# Mutating a nanobody against pdtaR

The target was the transcriptional regulatory protein pdtaR from Candidatus Aminicenantes bacterium ADurb.Bin147.

Target sequence: MTEAAGRPLILIVEDEIIIAMEIQVRLESAGFAVCGLASSGEKAITLAREKNPDLVLMDITLKGPLDGLETAGRIQAEKSIPVIFLSATDDEAVLRRIREARLGLSLAKPFKEADLIAAVRVSLGL

Starting nanobody, numbered sequentially along the chain: DVQLVESGGGLVQPGGSLRLSCAASESIAHISLLAWYRQGPGEQRELVAVISYLDRTYYADSVKGRFTISRDNAKNMVYLLMSNLRPEDTAVYYCNRLGGEPWGQGTQVTVSS

Predicted complex (target, then binder):
Amino acid sequence: MTEAAGRPLILIVEDEIIIAMEIQVRLESAGFAVCGLASSGEKAITLAREKNPDLVLMDITLKGPLDGLETAGRIQAEKSIPVIFLSATDDEAVLRRIREARLGLSLAKPFKEADLIAAVRVSLGL
Amino acid sequence: DVQLVESGGGLVQPGGSLRLSCAASESIAHISLLAWYRQGPGEQRELVAVISYLDRTYYADSVKGRFTISRDNAKNMVYLLMSNLRPEDTAVYYCNRLGGEPWGQGTQVTVSS
């Protein structure tokens, strides 16, 4: 975990590149650094291992064999990195799974910039 | 599925204090992020405060140091303690999951001399 001298480092996991880049701009404008954009669960695991982010923003729905919940579980099996899940729905069953397994926090899509920044600050203890 | 009902608003003088309450229809112990928002006359709804299920908090700059969000899981309640109120704090206040829908009726806070 970086101290006050460094910008918190965030990994964005989102398969829609335009959306991922928009999130990156908003986070960087708010004082965070983005260490990578991962378009799949497999890439996210690799980048988390290589870049040691302070936080992962994880779209629950990812293309490919690993969904966001499984991806987060694999990352967290290696390192204690907080995760914020981005959910396209208020699917209570999915949200309950996240809470019960203590996988992370969740933020519903669509979200406003202020809500995203608040979720990130809360997750990081800032 | 959780229903959140706001209460505790009212008319206060500048510099006064007020505590808003938010009653949940079921357990809030594991709700990831709970928030208070407000909407002033002719304005967009804005985020005021957030609390996580681990009791970490975030405040908008306009209220930082004056407002305190808290939660009582045993009573399924979320609170917003507002101190040193100003006329610009006049708004309808809403409680919800962060980024959530639908919105409740809210509770009116009016700060007027």

All structures and binding changes here were predicted by a computational model, and none was measured.

## Trial 1: Y58E/G99L

The predicted interface after Y58E/G99L was far less stable than that of the starting design, the incumbent. In the binder's CDR2, Tyr58 had rested against target Ala118 and Arg121, while Gly99 in CDR3 had only grazed target Asp115. The variant could not be placed reliably on the target. Losing the aromatic ring or crowding a leucine into the glycine's space could each have been responsible.

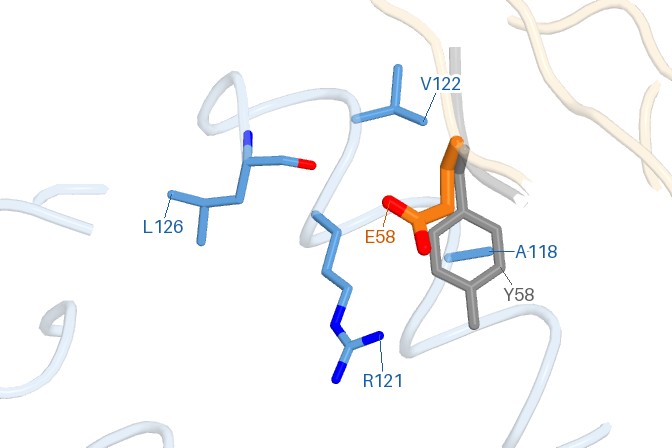
Y58E beside target Ala118, Arg121 and Val122, with the old side chain in gray, the new one in orange and the target's residues in blue. Only one of the repeated predictions is pictured each time, with dashes for its possible hydrogen bonds; the text goes by what most predictions agree on, which may be fewer bonds.

## Trial 2: R56Y

Per the model, R56Y probably impaired recognition of the target severely. The binder's Arg56, in CDR2, had lain against target Val122 and hydrogen-bonded to the backbone of target Ser123. With tyrosine there, no dependable binding arrangement emerged. A rigid ring may have been unable to copy arginine's combination of a flexible stem for packing and a tip that donates hydrogen bonds.

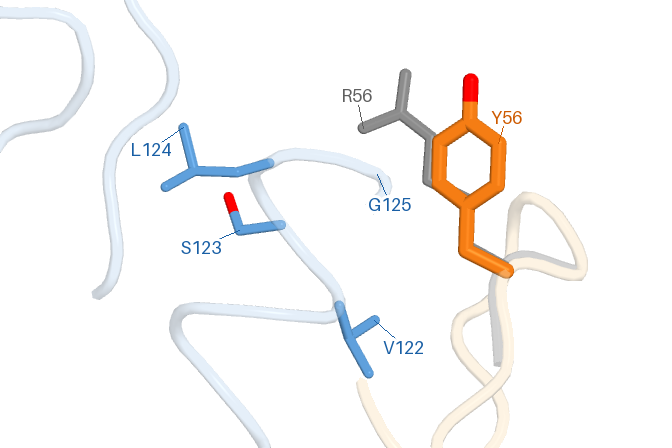
R56Y with target Val122, Ser123, Leu124 and Gly125.

## Trial 3: L98F

Against the target, the L98F variant was predicted to perform far worse than the incumbent. Leu98 in the binder's CDR3 had nestled among target Leu107, Asp115 and Ala119. Phenylalanine kept the position hydrophobic, yet the model could no longer settle on a complex. This suggested that the site was sensitive to shape, with little tolerance for a broad, flat ring.

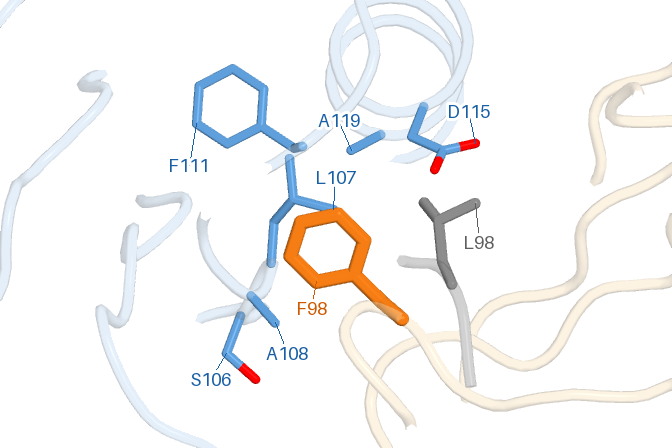
L98F laid onto the earlier design's pose, near target Leu107, Phe111, Asp115 and Ala119.

## Trial 4: S32R/L98I

With S32R/L98I introduced, the computed verdict for binding was a large impairment. The binder's Ser32, in CDR1, had touched Leu105 and hydrogen-bonded to the backbone of Ser106, both on a target strand. Arginine may have been too long for that close approach, while isoleucine moved the branch point of binder residue 98 toward the backbone. The variant's placement was uncertain, and the two effects could not be separated.

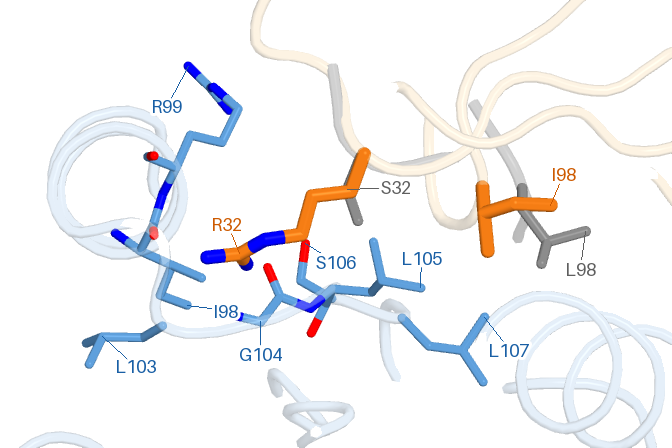
S32R/L98I overlaid on the earlier design's pose, with target Arg99, Leu105, Ser106 and Leu107.

## Trial 5: L33N/S52Y

The L33N/S52Y variant was expected to bind far less tightly than the incumbent. The binder's Leu33, in CDR1, had covered a hydrophobic patch formed by target Leu105, Ala119 and Val122, and Ser52 in CDR2 had just brushed that valine. No convincing complex was found. Polar asparagine plausibly suited the patch poorly, although the bulky tyrosine could also have interfered.

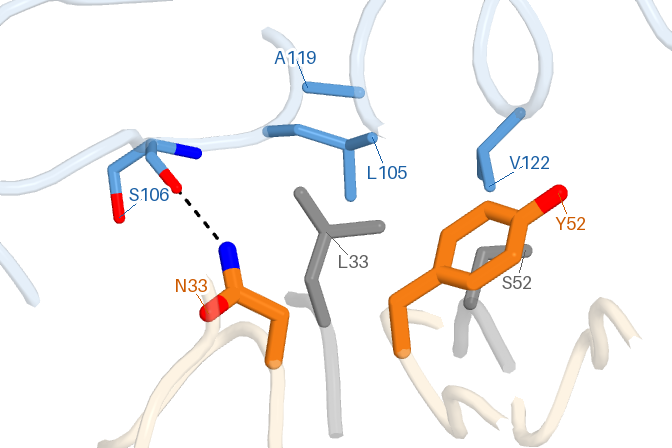
L33N/S52Y with target Leu105, Ser106, Ala119 and Val122.

## Trial 6: G99D

After G99D, the modelled interface was plausibly much less stable. The binder's Gly99 had sat at the edge of contact with target Asp115, so the mutation risked bringing negative charges together. Repulsion or crowding would be a reasonable explanation, but there was no trustworthy structure in which to check either.

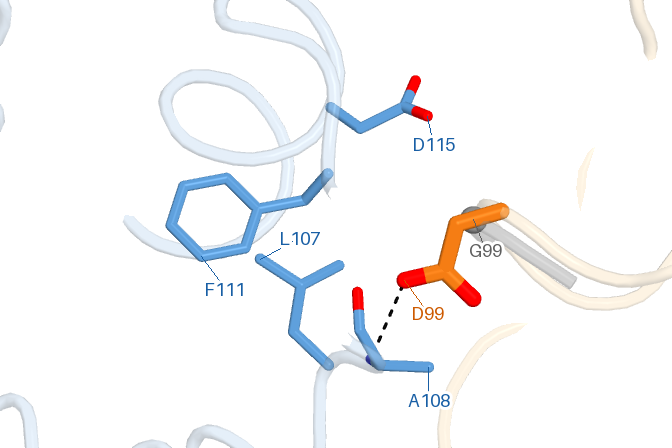
G99D near target Leu107, Ala108, Phe111 and Asp115.

## Trial 7: S52N/Y58A

According to the model, S52N/Y58A probably weakened recognition greatly. Alanine removed the binder ring that had met target Ala118 and Arg121, while asparagine enlarged the binder side chain next to target Val122. The nanobody's position became uncertain. As with Y58E, lost packing was a plausible cause, though neither mutation was tested alone.

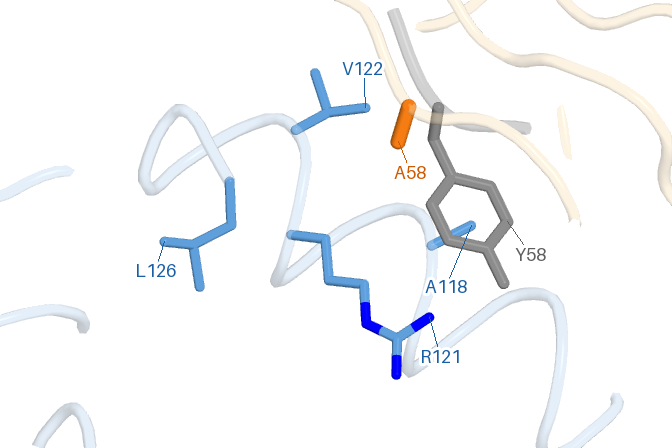
Y58A facing target Ala118, Arg121, Val122 and Leu126.

## Trial 8: S52V/L98M

The S52V/L98M variant performed worse than the incumbent in the predictions. The binder's new Val52 leaned on target Leu105 and Val122. Its Met98 still met target Asp115 and made a backbone-to-backbone hydrogen bond with target Ala108, but gave up leucine's packing against target Leu107 and Ala119.

The changes spread further. Binder Leu33 lost target Ala119, binder Tyr58 lost target Arg121, and binder Arg56 traded packing on target Val122 for a hydrogen bond to its backbone. Binder His30 gained contact with target Arg96, while binder Asp1 came near the like-charged target Asp90. The lost packing seemed to outweigh the gains.

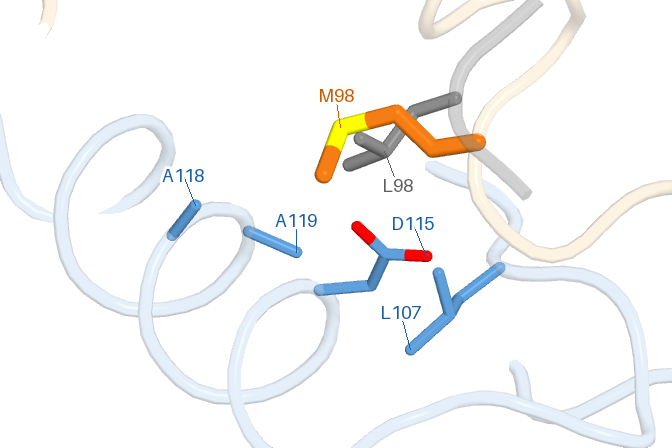
L98M among target Leu107, Asp115, Ala118 and Ala119.

## Trial 9: L33M/L98R

For L33M/L98R, the predicted verdict was a severe impairment of binding. Both binder leucines had lain on largely nonpolar target surface around Ala119, and without them the model found no reliable fit. Arginine might in principle have paired with target Asp115, but it also brought a charge to the spot beside target Leu107. Methionine's share of the damage remained unknown.

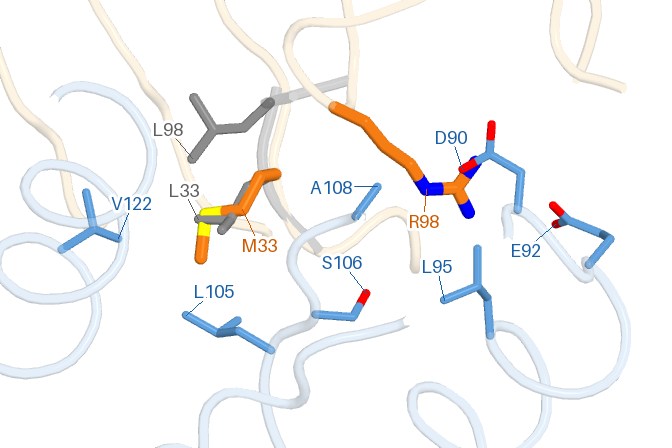
L33M/L98R laid onto the earlier design's pose, with target Asp90, Glu92, Leu105, Ala108 and Val122.

## Trial 10: S52G

The S52G variant was predicted to bind about as tightly as the incumbent. Like serine, the binder's Gly52 only skimmed target Val122, suggesting that the hydroxyl had contributed little. Elsewhere, binder Arg56 picked up contact with target Gly125, and binder Asp1 approached the similarly negative target Asp90. The starting design remained the incumbent.

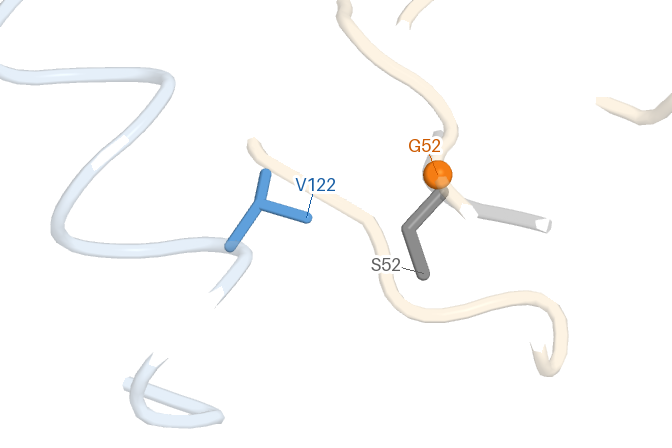
S52G beside target Val122.

## Trial 11: Y53F

The computed interface after Y53F was plausibly less stable. The mutation removed only a hydroxyl from the binder's CDR2, and the ring lay against target Leu105 both before and after. The hydroxyl therefore appeared to matter, although the contacts did not reveal why.

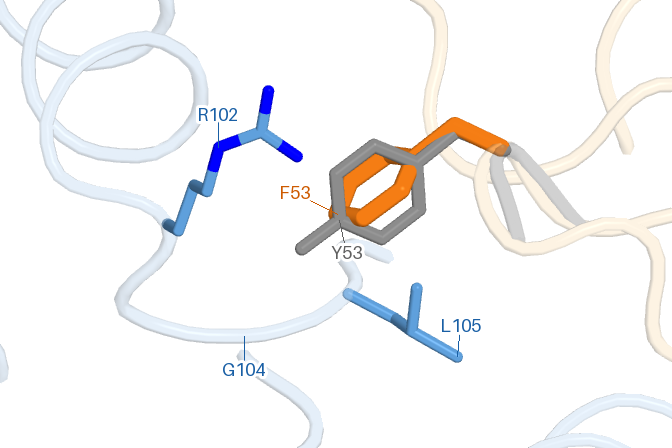
Y53F with target Arg102, Gly104 and Leu105.

## Trial 12: S52D

Per the model, S52D probably enhanced recognition of the target. Where serine had hardly reached target Val122, the binder's Asp52 packed against it and target Leu105. Binder Arg56 also gained packing against target Ser123.

No salt bridge appeared, so the benefit may have come from a closer fit of CDR2. Valine had reached the same target residues and asparagine is similar in size, but each had arrived with a second mutation that could have masked a benefit. The S52D variant became the incumbent.

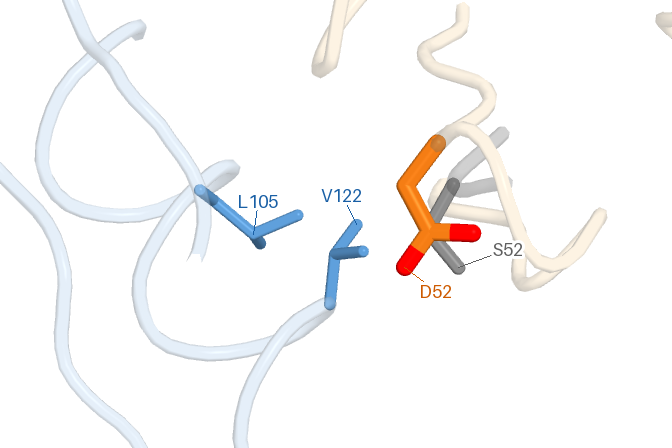
S52D next to target Leu105 and Val122.

## Trial 13: Y58V/G99S

Against the target, the Y58V/G99S variant was predicted to outperform the incumbent. The binder's Val58 kept contact with target Arg121 and exchanged target Ala118 for Val122. Binder Gly99 had only brushed target Leu107, Ala108, Pro110 and Asp115. Serine in its place hydrogen-bonded to the backbone of target Ala108 and Pro110 and packed against target Phe111 and Asp115.

A small hydrogen-bond donor may have fitted where leucine and aspartate did not, while valine offered nonpolar bulk that alanine and glutamate lacked. Neither mutation could be credited alone. Although binder Lys64 now lay near the like-charged target Arg121, both mutations were carried forward with S52D.

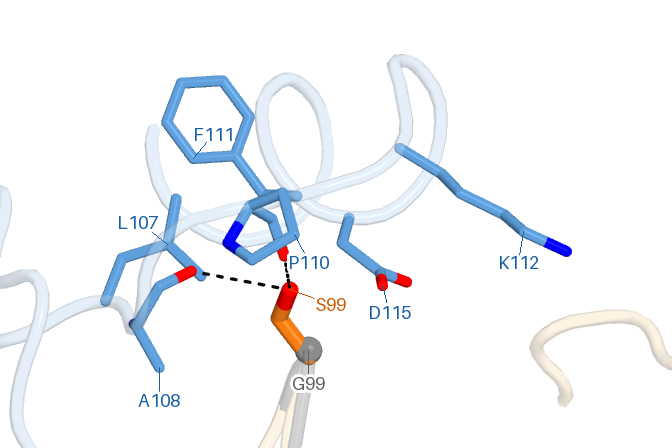
G99S with target Ala108, Pro110, Phe111 and Asp115.

## Trial 14: L33F/Y59E

With L33F/Y59E introduced, the model's verdict was a large loss in binding. In the incumbent, binder Leu33 rested on target Leu105. Phenylalanine additionally reached target Ser106, Leu107, Asp115 and Ala119, but the nanobody sat differently on the target. In CDR2, Tyr59 had grazed target Arg121, whereas Glu59 made no consistent contact.

The larger ring may have won its contacts by displacing the rest of the interface, though the glutamate could also have contributed. More contacts at one residue did not guarantee a better design.

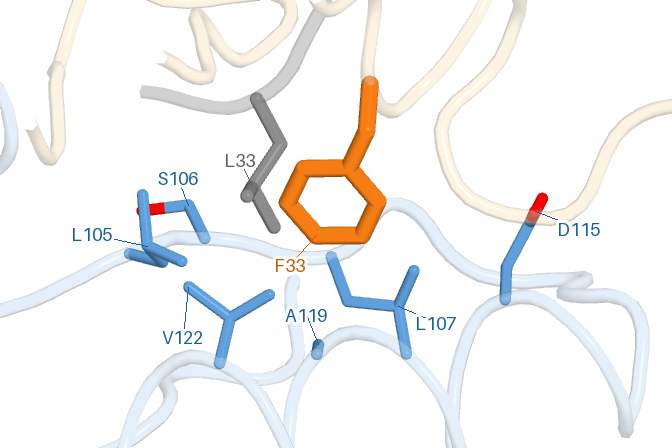
L33F with target Leu105, Ser106, Leu107, Asp115 and Ala119.

## Trial 15: Y53V

The Y53V variant was expected to bind far less tightly than the incumbent. The binder's Tyr53 had lain against target Leu105, and with valine the model lost any clear placement. Together with the milder setback from Y53F, this suggested that both the ring's reach and its hydroxyl were useful.

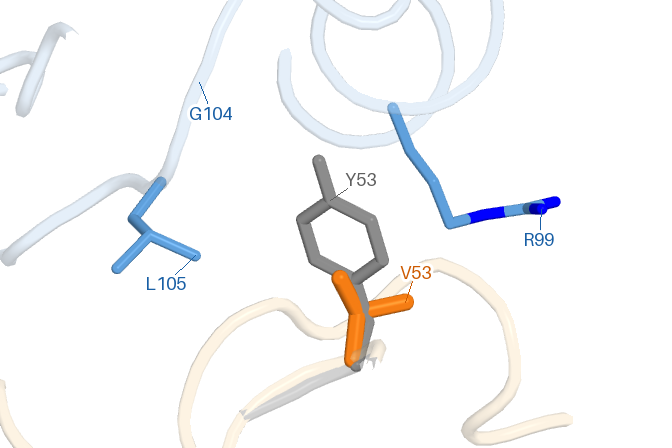
Y53V superimposed on the earlier design's pose, near target Arg99, Gly104 and Leu105.

## Trial 16: L54Y

The modelled interface after L54Y was plausibly more stable. Leu54 in the binder's CDR2 had made no lasting contact, whereas tyrosine reached target Leu105. The neighbouring binder Tyr53 also gained a hydrogen bond to the backbone of target Gly104. The longer aromatic side chain may have extended the packing while settling the loop, and the mutation was kept.

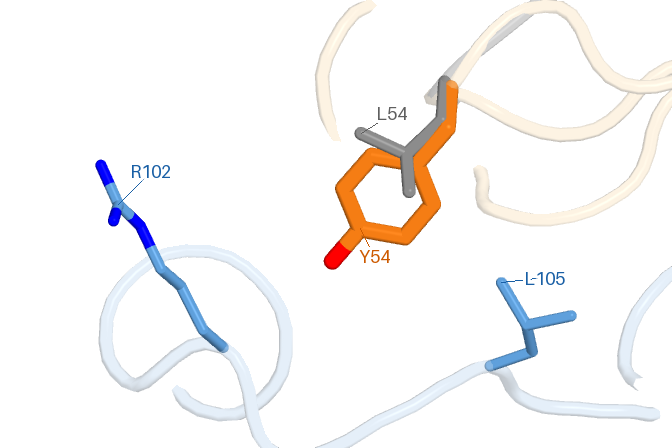
L54Y beside target Arg102 and Leu105.

## The resulting design: S52D/L54Y/Y58V/G99S

The best design overall carried S52D/L54Y/Y58V/G99S. It was predicted to bind far better than the starting nanobody, and its interface was modelled with confidence.

Final sequence: DVQLVESGGGLVQPGGSLRLSCAASESIAHISLLAWYRQGPGEQRELVAVIDYYDRTVYADSVKGRFTISRDNAKNMVYLLMSNLRPEDTAVYYCNRLSGEPWGQGTQVTVSS

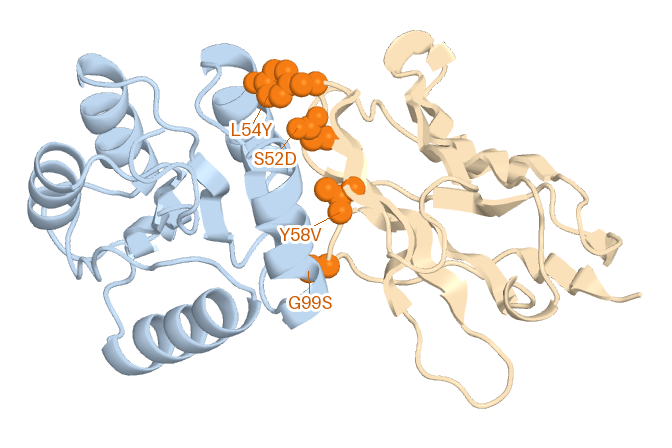
The whole final complex, with the target in pale blue, the binder in pale orange and the S52D/L54Y/Y58V/G99S side chains as orange spheres.

## What pdtaR wants from a binder

The predictions favored close coverage of the target's hydrophobic surface, from Leu105 and Leu107 on the strand to Ala119 and Val122 on the helix. Leucine was the preferred residue at binder positions 33 and 98. Every variant that replaced either fared worse, although only L98F was tested alone. Around target Leu105, the model favored aspartate at binder position 52 and tyrosines at 53 and 54. Valine at 58 and serine at 99 were favored as a pair.

Polar contacts framed that surface. In the final model, binder Ser32, Tyr53 and Arg56 hydrogen-bonded to the target's backbone. Binder Ser99 now bonded to target Asp115, as did the framework's Tyr37, and binder Arg97 formed a salt bridge with target Asp90. Binder His30 added packing along the target helix from Glu92 to Arg99. Binder positions 30, 37 and 97 were never varied, so their preferences remained unknown.

The clearest things to avoid in the binder were phenylalanine at 98, aspartate at 99, tyrosine at 56 and any trimming of Tyr53. Overall, the predictions favored keeping the central leucines and backbone hydrogen bonds while adding contacts from nearby positions that had scarcely reached the target.